Substitutions in a nanobody against a RelE/ParE family toxin

The target is a type II toxin-antitoxin system RelE/ParE family toxin from Eggerthellaceae.

Target sequence: MLAPLYRPRAAYDLESIVIYLGEVQKVPKSARKVYDSIVEAIDHLCKTPELGRPFADERLSHQGYRSWLVSPYRIFYSFNSENLIVWRIIHTRQDIDDFAFIDIDD

Starting nanobody, numbered sequentially rather than by an antibody scheme: EVQLVESGGGLVQPGGSLRLSCAASGFELDLFSMSWVRQAPGKGLEWIGRIWFVGQTDYNPSLKSLVTISRDNSKNTLYLQMNSLRAEDTATYYCARVHLRRNRYDYWGQGTTVTVSS

Folding the sequences together gives this model.
């Protein structure tokens, strides 16, 4: 069973979701529900990391980058023998440059 | 609306142990990362440790063997257990809510004072 490792940007992503829903939109029950769903999904991926969809781009899939949908959010991750590495947690309606987050080595 | 209230400070003998509490209101404690920080008289702030929103902890290496951070989500309360206390542990102890993206604390408690004297 892998241990989750949240990269800084992924931790910021999740915090931003929680603050937006709970404090800006004033829907704290939704903030809790979304938070719990995302953390549970990451824990599931820690047990079976191959469940997520590999990228169609061969360079990204060769490096082991995968994604997992927790509607309306998508978890972007990779893994090694010890850790499930969470790179981003992004709303599916956001336009994102996949190369931007993959090219950033923390 | 958001409030953090520390308690459990007081006078303790060297070698003793103490558990501090931080009661949170206005937000759900386990959705956020939290830190304990202390300030000895006439000194700057010293970071003690952090509990992440997912429950993992990390500590100031110089204090790691002496302190434990925990929380009780049903009581919305954060704890700091301190052991083997010494005179240099005399300080005001604060809990604070971490804003990870801004790399700062967005809410602080009023503090609780611990005095370790022989």
């Amino acid at each position: 069973m892998l241990a989750p490792l949240y990269r800084p940007r992924a931790a910021y992503d999740l915090e931003s979701i929680v603050i937006y829903l709970g404090e800006v939109q004033k829907v704290p029950k939704s903030a809790r529900k979304v938070y719990d769903s995302i953390v549970e999904a990451i824990d599931h991926l820690c047990k079976t990391p191959e469940l997520g969809r590999p990228f169609a781009d061969e360079r990204l899939s060769h490096q082991g980058y995968r994604s997992w949908l927790v509607s309306p959010y998508r978890i972007f991750y990779s893994f090694n023998s010890e850790n499930l590495i969470v790179w981003r947690i992004i709303h599916t309606r956001q336009d994102i440059d996949d190369f931007a987050f993959i090219d950033i080595d923390d | 609306e958001v409030q953090l209230v520390e308690s459990g400070g007081g006078l303790v003998q060297p070698g003793g142990s103490l558990r501090l509490s931080c009661a949170a209101s206005g937000f759900e404690l386990d959705l956020f990362s939290m830190s304990w920080v202390r300030q000895a008289p006439g000194k700057g702030l010293e970071w003690i440790g952090r509990i992440w929103f997912v429950g993992q902890t990390d500590y100031n290496p110089s204090l790691k063997s002496l302190v434990t951070i925990s929380r009780d989500n049903s009581k919305n309360t954060l704890y700091l257990q301190m052991n083997s206390l010494r005179a240099e542990d005399t300080a005001t102890y604060y809990c604070a809510r971490v804003h990870l993206r801004r790399n700062r604390y967005d809410y602080w408690g009023q503090g609780t004072t611990v005095t370790v004297s022989s």

All structures and binding changes here are computational predictions, not lab measurements.

The first mutant carries F27->T in the binder's CDR1, and its predicted affinity is lower than that of the starting design, the initial baseline. F27 only grazes target E23, yet with threonine the binder cannot be placed reliably. So slight a contact does not explain the loss; the ring may help shape the loop.

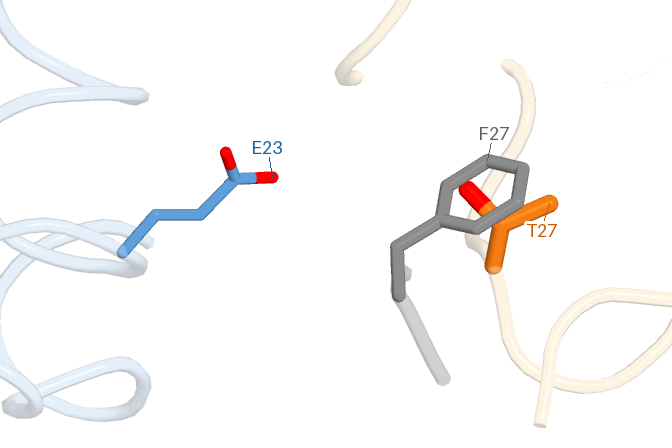
F27->T near target E23, with the old side chain in gray, the new one in orange and the target residue in blue. Each close-up shows one of several predicted models, with close polar atoms joined by dashes; the discussion ignores those that don't recur across predictions.

With H99->Y in CDR3, the binder is predicted to hold the target more loosely. H99 hydrogen bonds to target E15, whereas the tyrosine mutant has no dependable pose. A larger, neutral ring may fit poorly beside this carboxylate.

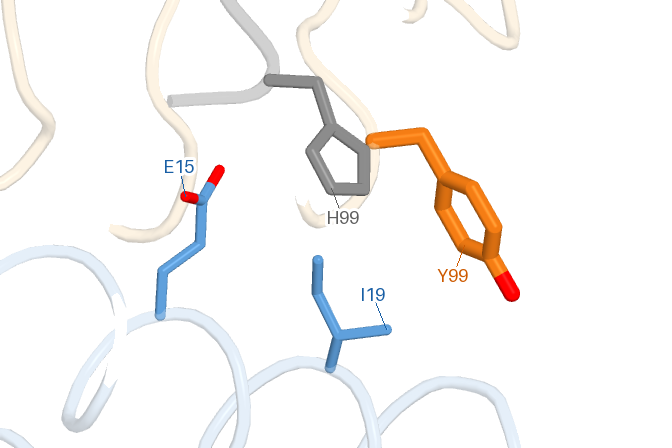
H99->Y with target E15 and I19.

With H99->R, the modelled grip on the target tightens greatly. The hydrogen bond to target E15 becomes a salt bridge, and the arginine also lies against target I19. Its charged tip and long aliphatic stem appear to suit an acid with a hydrophobic neighbor. This mutant becomes the baseline.

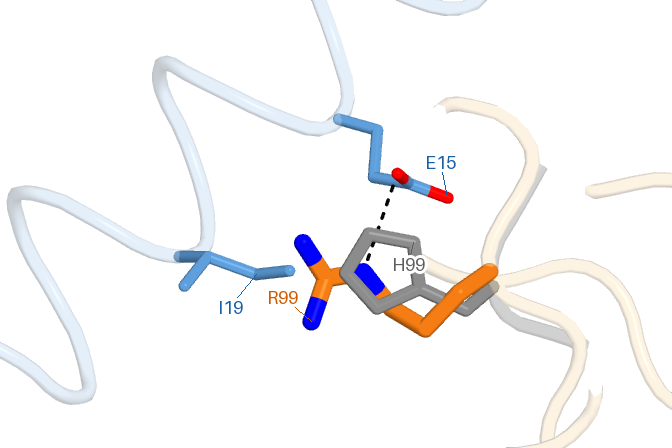
H99->R with target E15 and I19.

After R97->Y in CDR3, binding is expected to fall far below the baseline. R97 forms a salt bridge with target E23, which tyrosine cannot do, and the mutant's placement is uncertain. That charge pair probably helps anchor the binder.

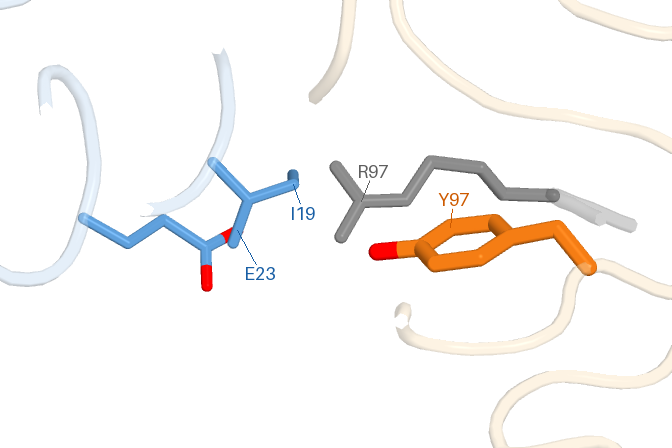
R97->Y with target I19 and E23.

The L31->I mutant, altered in CDR1, is predicted to bind less strongly than the baseline. Leucine rests against target V18, R32 and Y35, while isoleucine keeps V18 and Y35 but loses R32. The two are the same size, so branching nearer the backbone is the likely drawback.

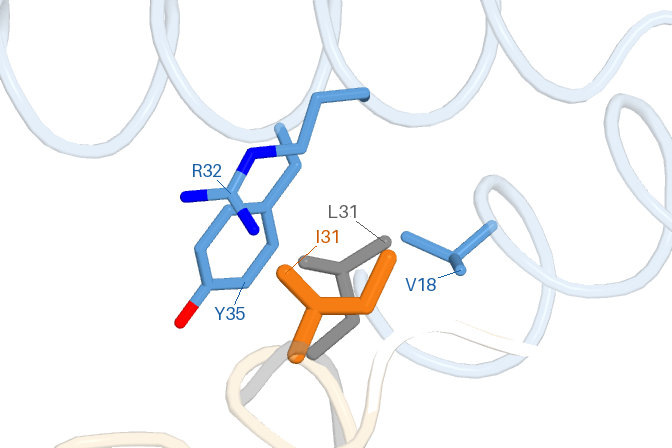
L31->I with target V18, R32 and Y35.

For V54->T in CDR2, predicted affinity is much improved over the baseline. Both side chains sit against target Y6, so the contacts do not account for the gain. Threonine keeps valine's shape but replaces a methyl with a hydroxyl, which might suit a partly exposed site. T54 joins R99 in the baseline.

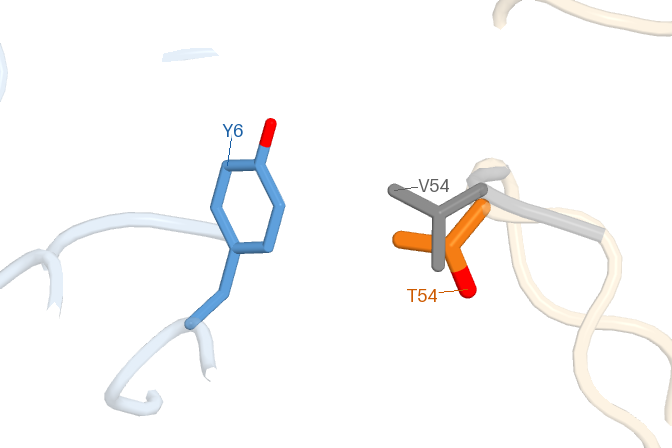
V54->T with target Y6.

Once F32->E is made in CDR1, the binder is predicted to bind far more loosely. Binder F32 covers target V18 and I19, and with glutamate no reliable complex emerges. A carboxylate is probably costly to bury against this hydrophobic stretch of helix, especially near target E23.

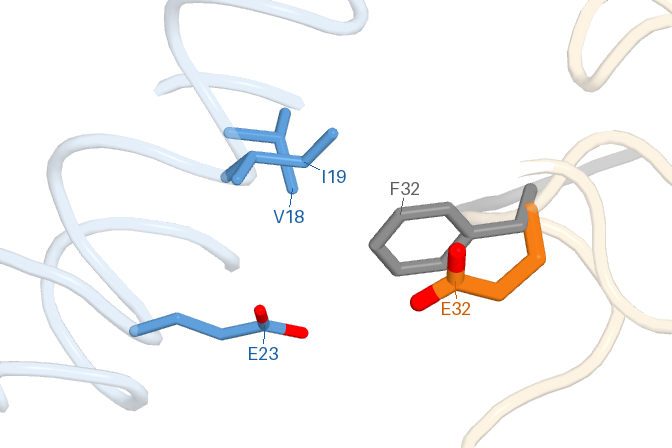
F32->E with target V18, I19 and E23.

With F53->L in CDR2 and the reversion R99->H together, the modelled grip loosens sharply. Binder position 53 keeps target L14 and Y35 but trades Y6 and A11 for E15 and a backbone hydrogen bond to Y35. H99 still meets target I19, but hydrogen bonds to E23 in place of the E15 salt bridge. The binder shifts: its S33, W52 and Q56 find new partners, while its E28, F32 and L100 lose packing against target R32, V18 and A11, respectively. Losing the arginine is a plausible cause, though the two substitutions are not separated here.

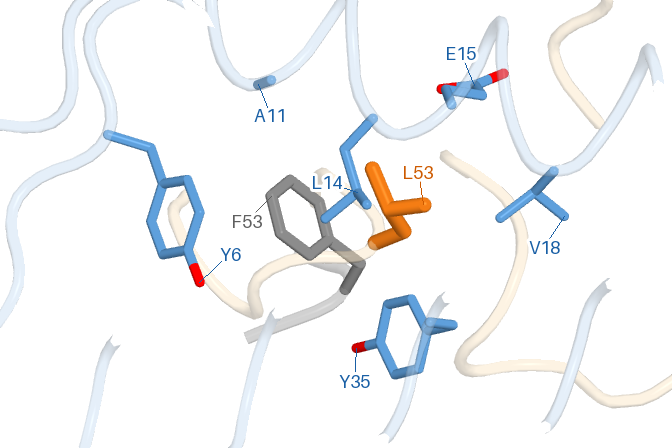
F53->L with target Y6, A11, L14, E15, V18 and Y35.

When E28->F in CDR1 is combined with F53->L, binding is expected to increase over the baseline. Binder position 28 gives up its salt bridge with target R32 and lays a ring against target P28 and R32, whose proline ring and arginine stem offer nonpolar surface. L53 keeps target A11, L14 and Y35, leaves Y6, and adds E15 and a backbone hydrogen bond to Y35. Binder L31 and W52 now reach target A31 and A11, respectively.

The new packing seems to outweigh several costs: binder R99 loses its salt bridge to target E15, binder F32 leaves target I19, and binder D30 approaches the like-charged target D36. Both substitutions enter the baseline.

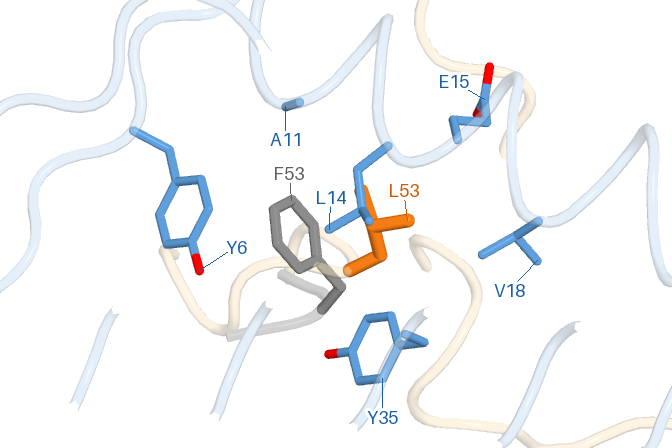
F53->L with target Y6, A11, L14, E15, V18 and Y35.

The double reversion L53->F and T54->V is predicted to bind less strongly than this baseline. F53 regains target Y6 but loses E15 and the backbone hydrogen bond to Y35, and V54 touches Y6 without A11. The recent gains at binder L31 and W52 disappear, while R99 recovers its salt bridge. Leucine and threonine appear to be the better pair, although this does not show what leucine contributes alone.

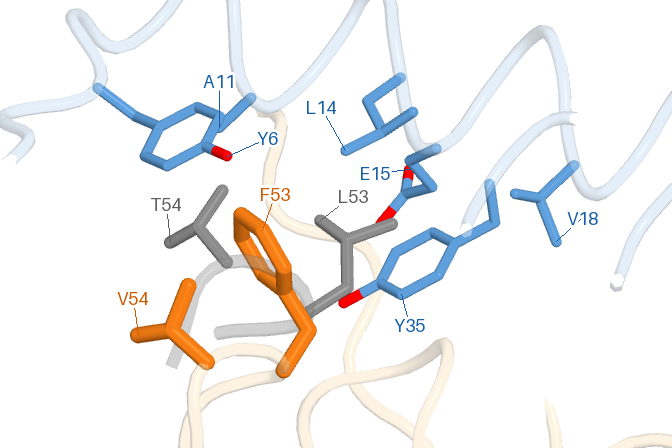
L53->F and T54->V with target Y6, A11, L14, E15, V18 and Y35.

For L31->V with T54->L, predicted affinity is greatly diminished. The shorter V31 no longer reaches target A31, and L54 keeps target Y6 but exchanges A11 for L14 and Y35. Hydrogen bonds involving backbone are lost between binder D30 and target Y35 and between binder Q56 and target Y6. These losses may matter more than the returning contacts of binder F32 with target I19 and binder R99 with target E15.

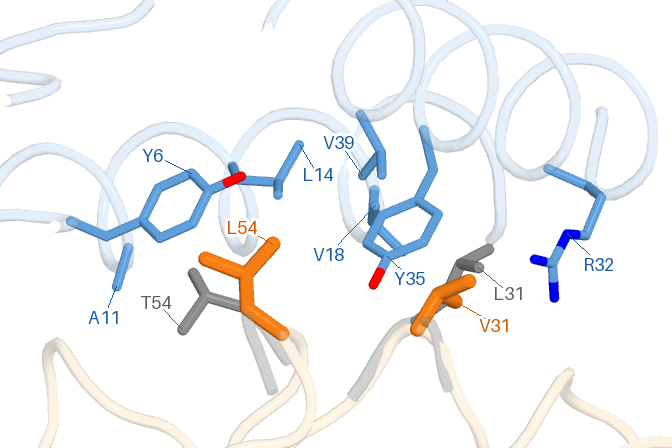
L31->V and T54->L with target Y6, A11, L14, V18, R32, Y35 and V39.

With F28->T, the binder is predicted to hold on much more loosely. Threonine hydrogen bonds to target R32 but lacks the ring's packing against target P28 and R32, and binder L31 loses target A31. A small polar group seems a poor replacement for that coverage, even though binder D30 no longer crowds target D36.

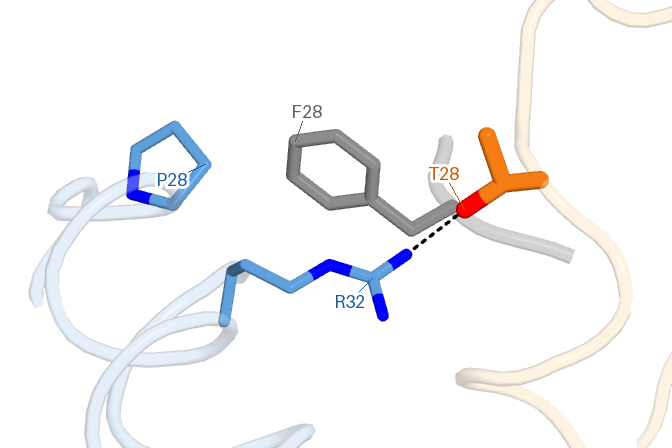
F28->T with target P28 and R32.

The modelled grip of the F28->E reversion loosens. The salt bridge with target R32 returns, but contact with target P28 goes, and binder L31 and F32 lose target A31 and V18, respectively. This mutant isolates position 28: with L53 present, the ring is favored over a complementary charge, probably for its packing.

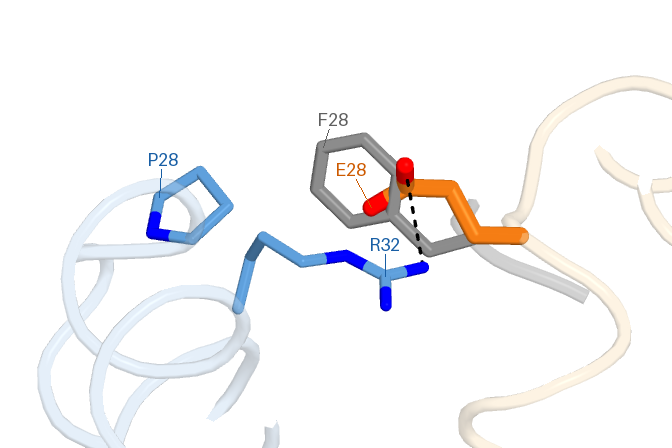
F28->E with target P28 and R32.

After T54->Q, binding is expected to drop steeply from the baseline. Threonine nestles against target Y6 and A11, whereas glutamine finds no lasting contact. The binder moves, gaining contacts with target E15, I19 and E23 but losing A31 and the backbone hydrogen bond from its D30 to target Y35. Polarity alone is evidently not enough at position 54, and threonine's compact shape may matter too.

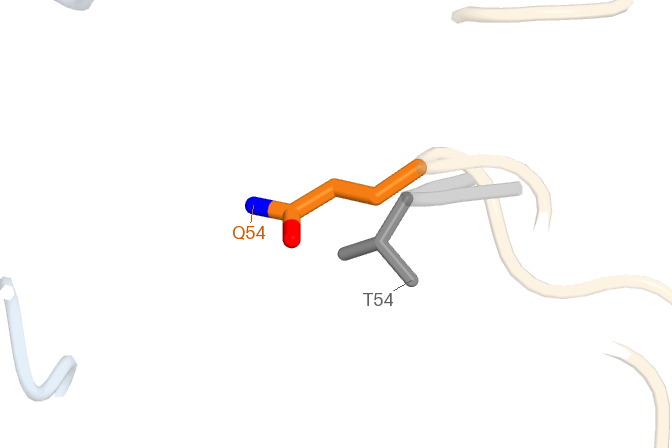
T54->Q with the old binder laid onto the new pose and no target residue close enough to draw.

The mutant with W52->I and L53->Y in CDR2 is predicted to bind far less strongly than the baseline. Tryptophan spans target P8 and A11, while isoleucine makes no consistent contact. Y53 keeps only target A11, losing L14, E15 and Y35, and binder D30 also loses its backbone hydrogen bond to Y35. Either substitution could be responsible. The salt bridge from binder R99 to target E15 reappears without rescuing the design.

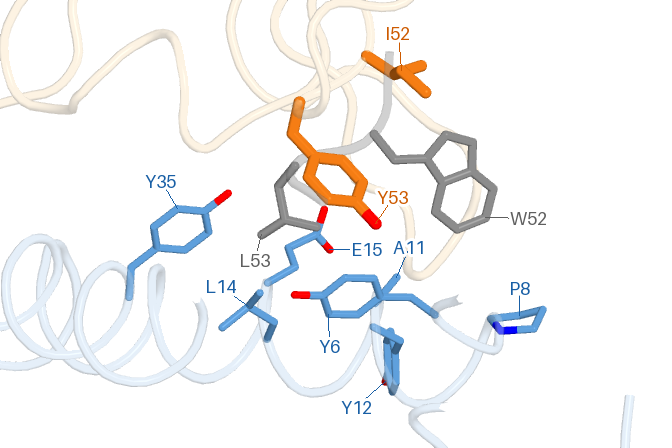
W52->I and L53->Y with target Y6, P8, A11, Y12, L14, E15 and Y35.

For T54->L alone, predicted affinity is diminished. Leucine keeps target Y6 and swaps A11 for L14, and binder Q56 loses its hydrogen bond to the Y6 backbone, perhaps because the extra bulk displaces the loop. Binder F32 and R99 regain their contacts with target I19 and E15. The loss is milder than when L31->V accompanies this substitution, suggesting that the valine adds its own cost there.

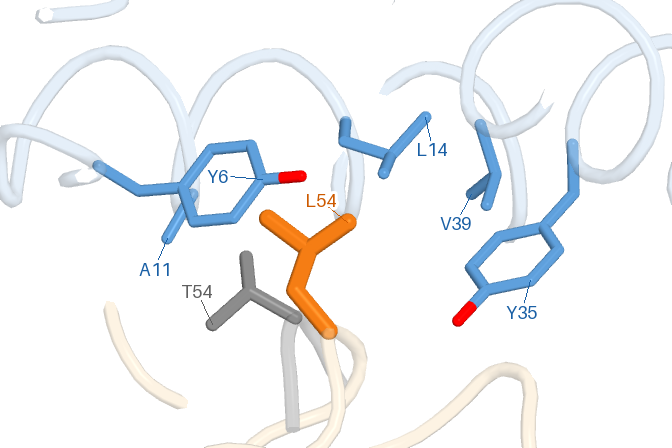
T54->L with target Y6, A11, L14, Y35 and V39.

With F28->I and T54->Y together, the binder is predicted to bind about as before. I28 preserves the packing against target P28 and R32, and Y54 touches target Y6 but not A11. New hydrogen bonds, from binder Q56 to the target P4 backbone and from binder N73 to target R32, may offset the lost bond between binder D30 and target Y35. The substitutions could each be neutral or could cancel out, and neither is carried forward.

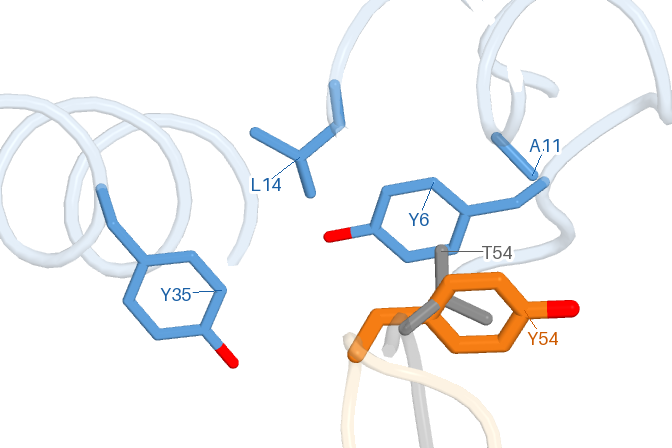
T54->Y with target Y6, A11, L14 and Y35.

The best design overall carries E28->F, F53->L, V54->T and H99->R. It is predicted to bind far better than the starting nanobody, and its interface is modelled with confidence.

Final sequence: EVQLVESGGGLVQPGGSLRLSCAASGFFLDLFSMSWVRQAPGKGLEWIGRIWLTGQTDYNPSLKSLVTISRDNSKNTLYLQMNSLRAEDTATYYCARVRLRRNRYDYWGQGTTVTVSS

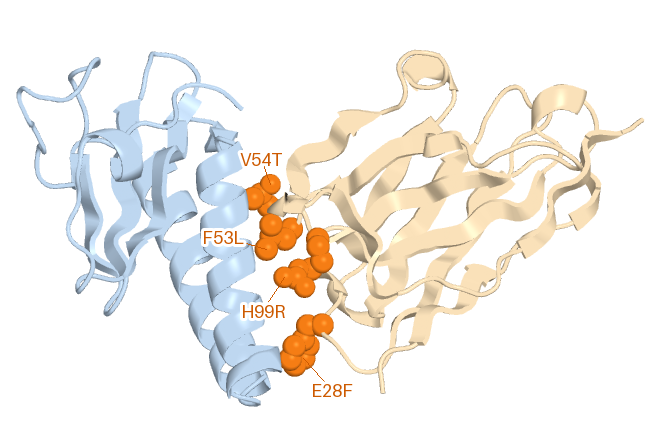
The whole final complex, with the target in pale blue, the binder in pale orange and the side chains that differ from the start as orange spheres.

Against this target, the predictions favor closely fitted hydrophobic side chains on the helices and arginines near the glutamates. In CDR1, that means phenylalanine at binder position 28 over target P28 and R32 (isoleucine may also serve), leucine at 31 among target V18, A31, R32 and Y35, and phenylalanine at 32 against target V18. In CDR2, the favored combination is W52 on target P8 and A11, L53 against target A11, L14, E15 and Y35, and a compact T54 beside target Y6. Binder D30 and Q56 are never varied, but their hydrogen bonds to target Y35 and Y6 vanish in several mutants with weaker predicted binding.

In CDR3, the predictions favor R97, paired with target E23, and R99, which rests on target I19. The salt bridge from R99 to target E15 appears dispensable, since the best design lacks it. The predictions disfavor threonine at binder position 27, threonine or glutamate at 28, beta-branching at 31, an acid at 32, isoleucine at 52 combined with tyrosine at 53, valine, leucine or glutamine at 54, tyrosine at 97, and histidine or tyrosine at 99.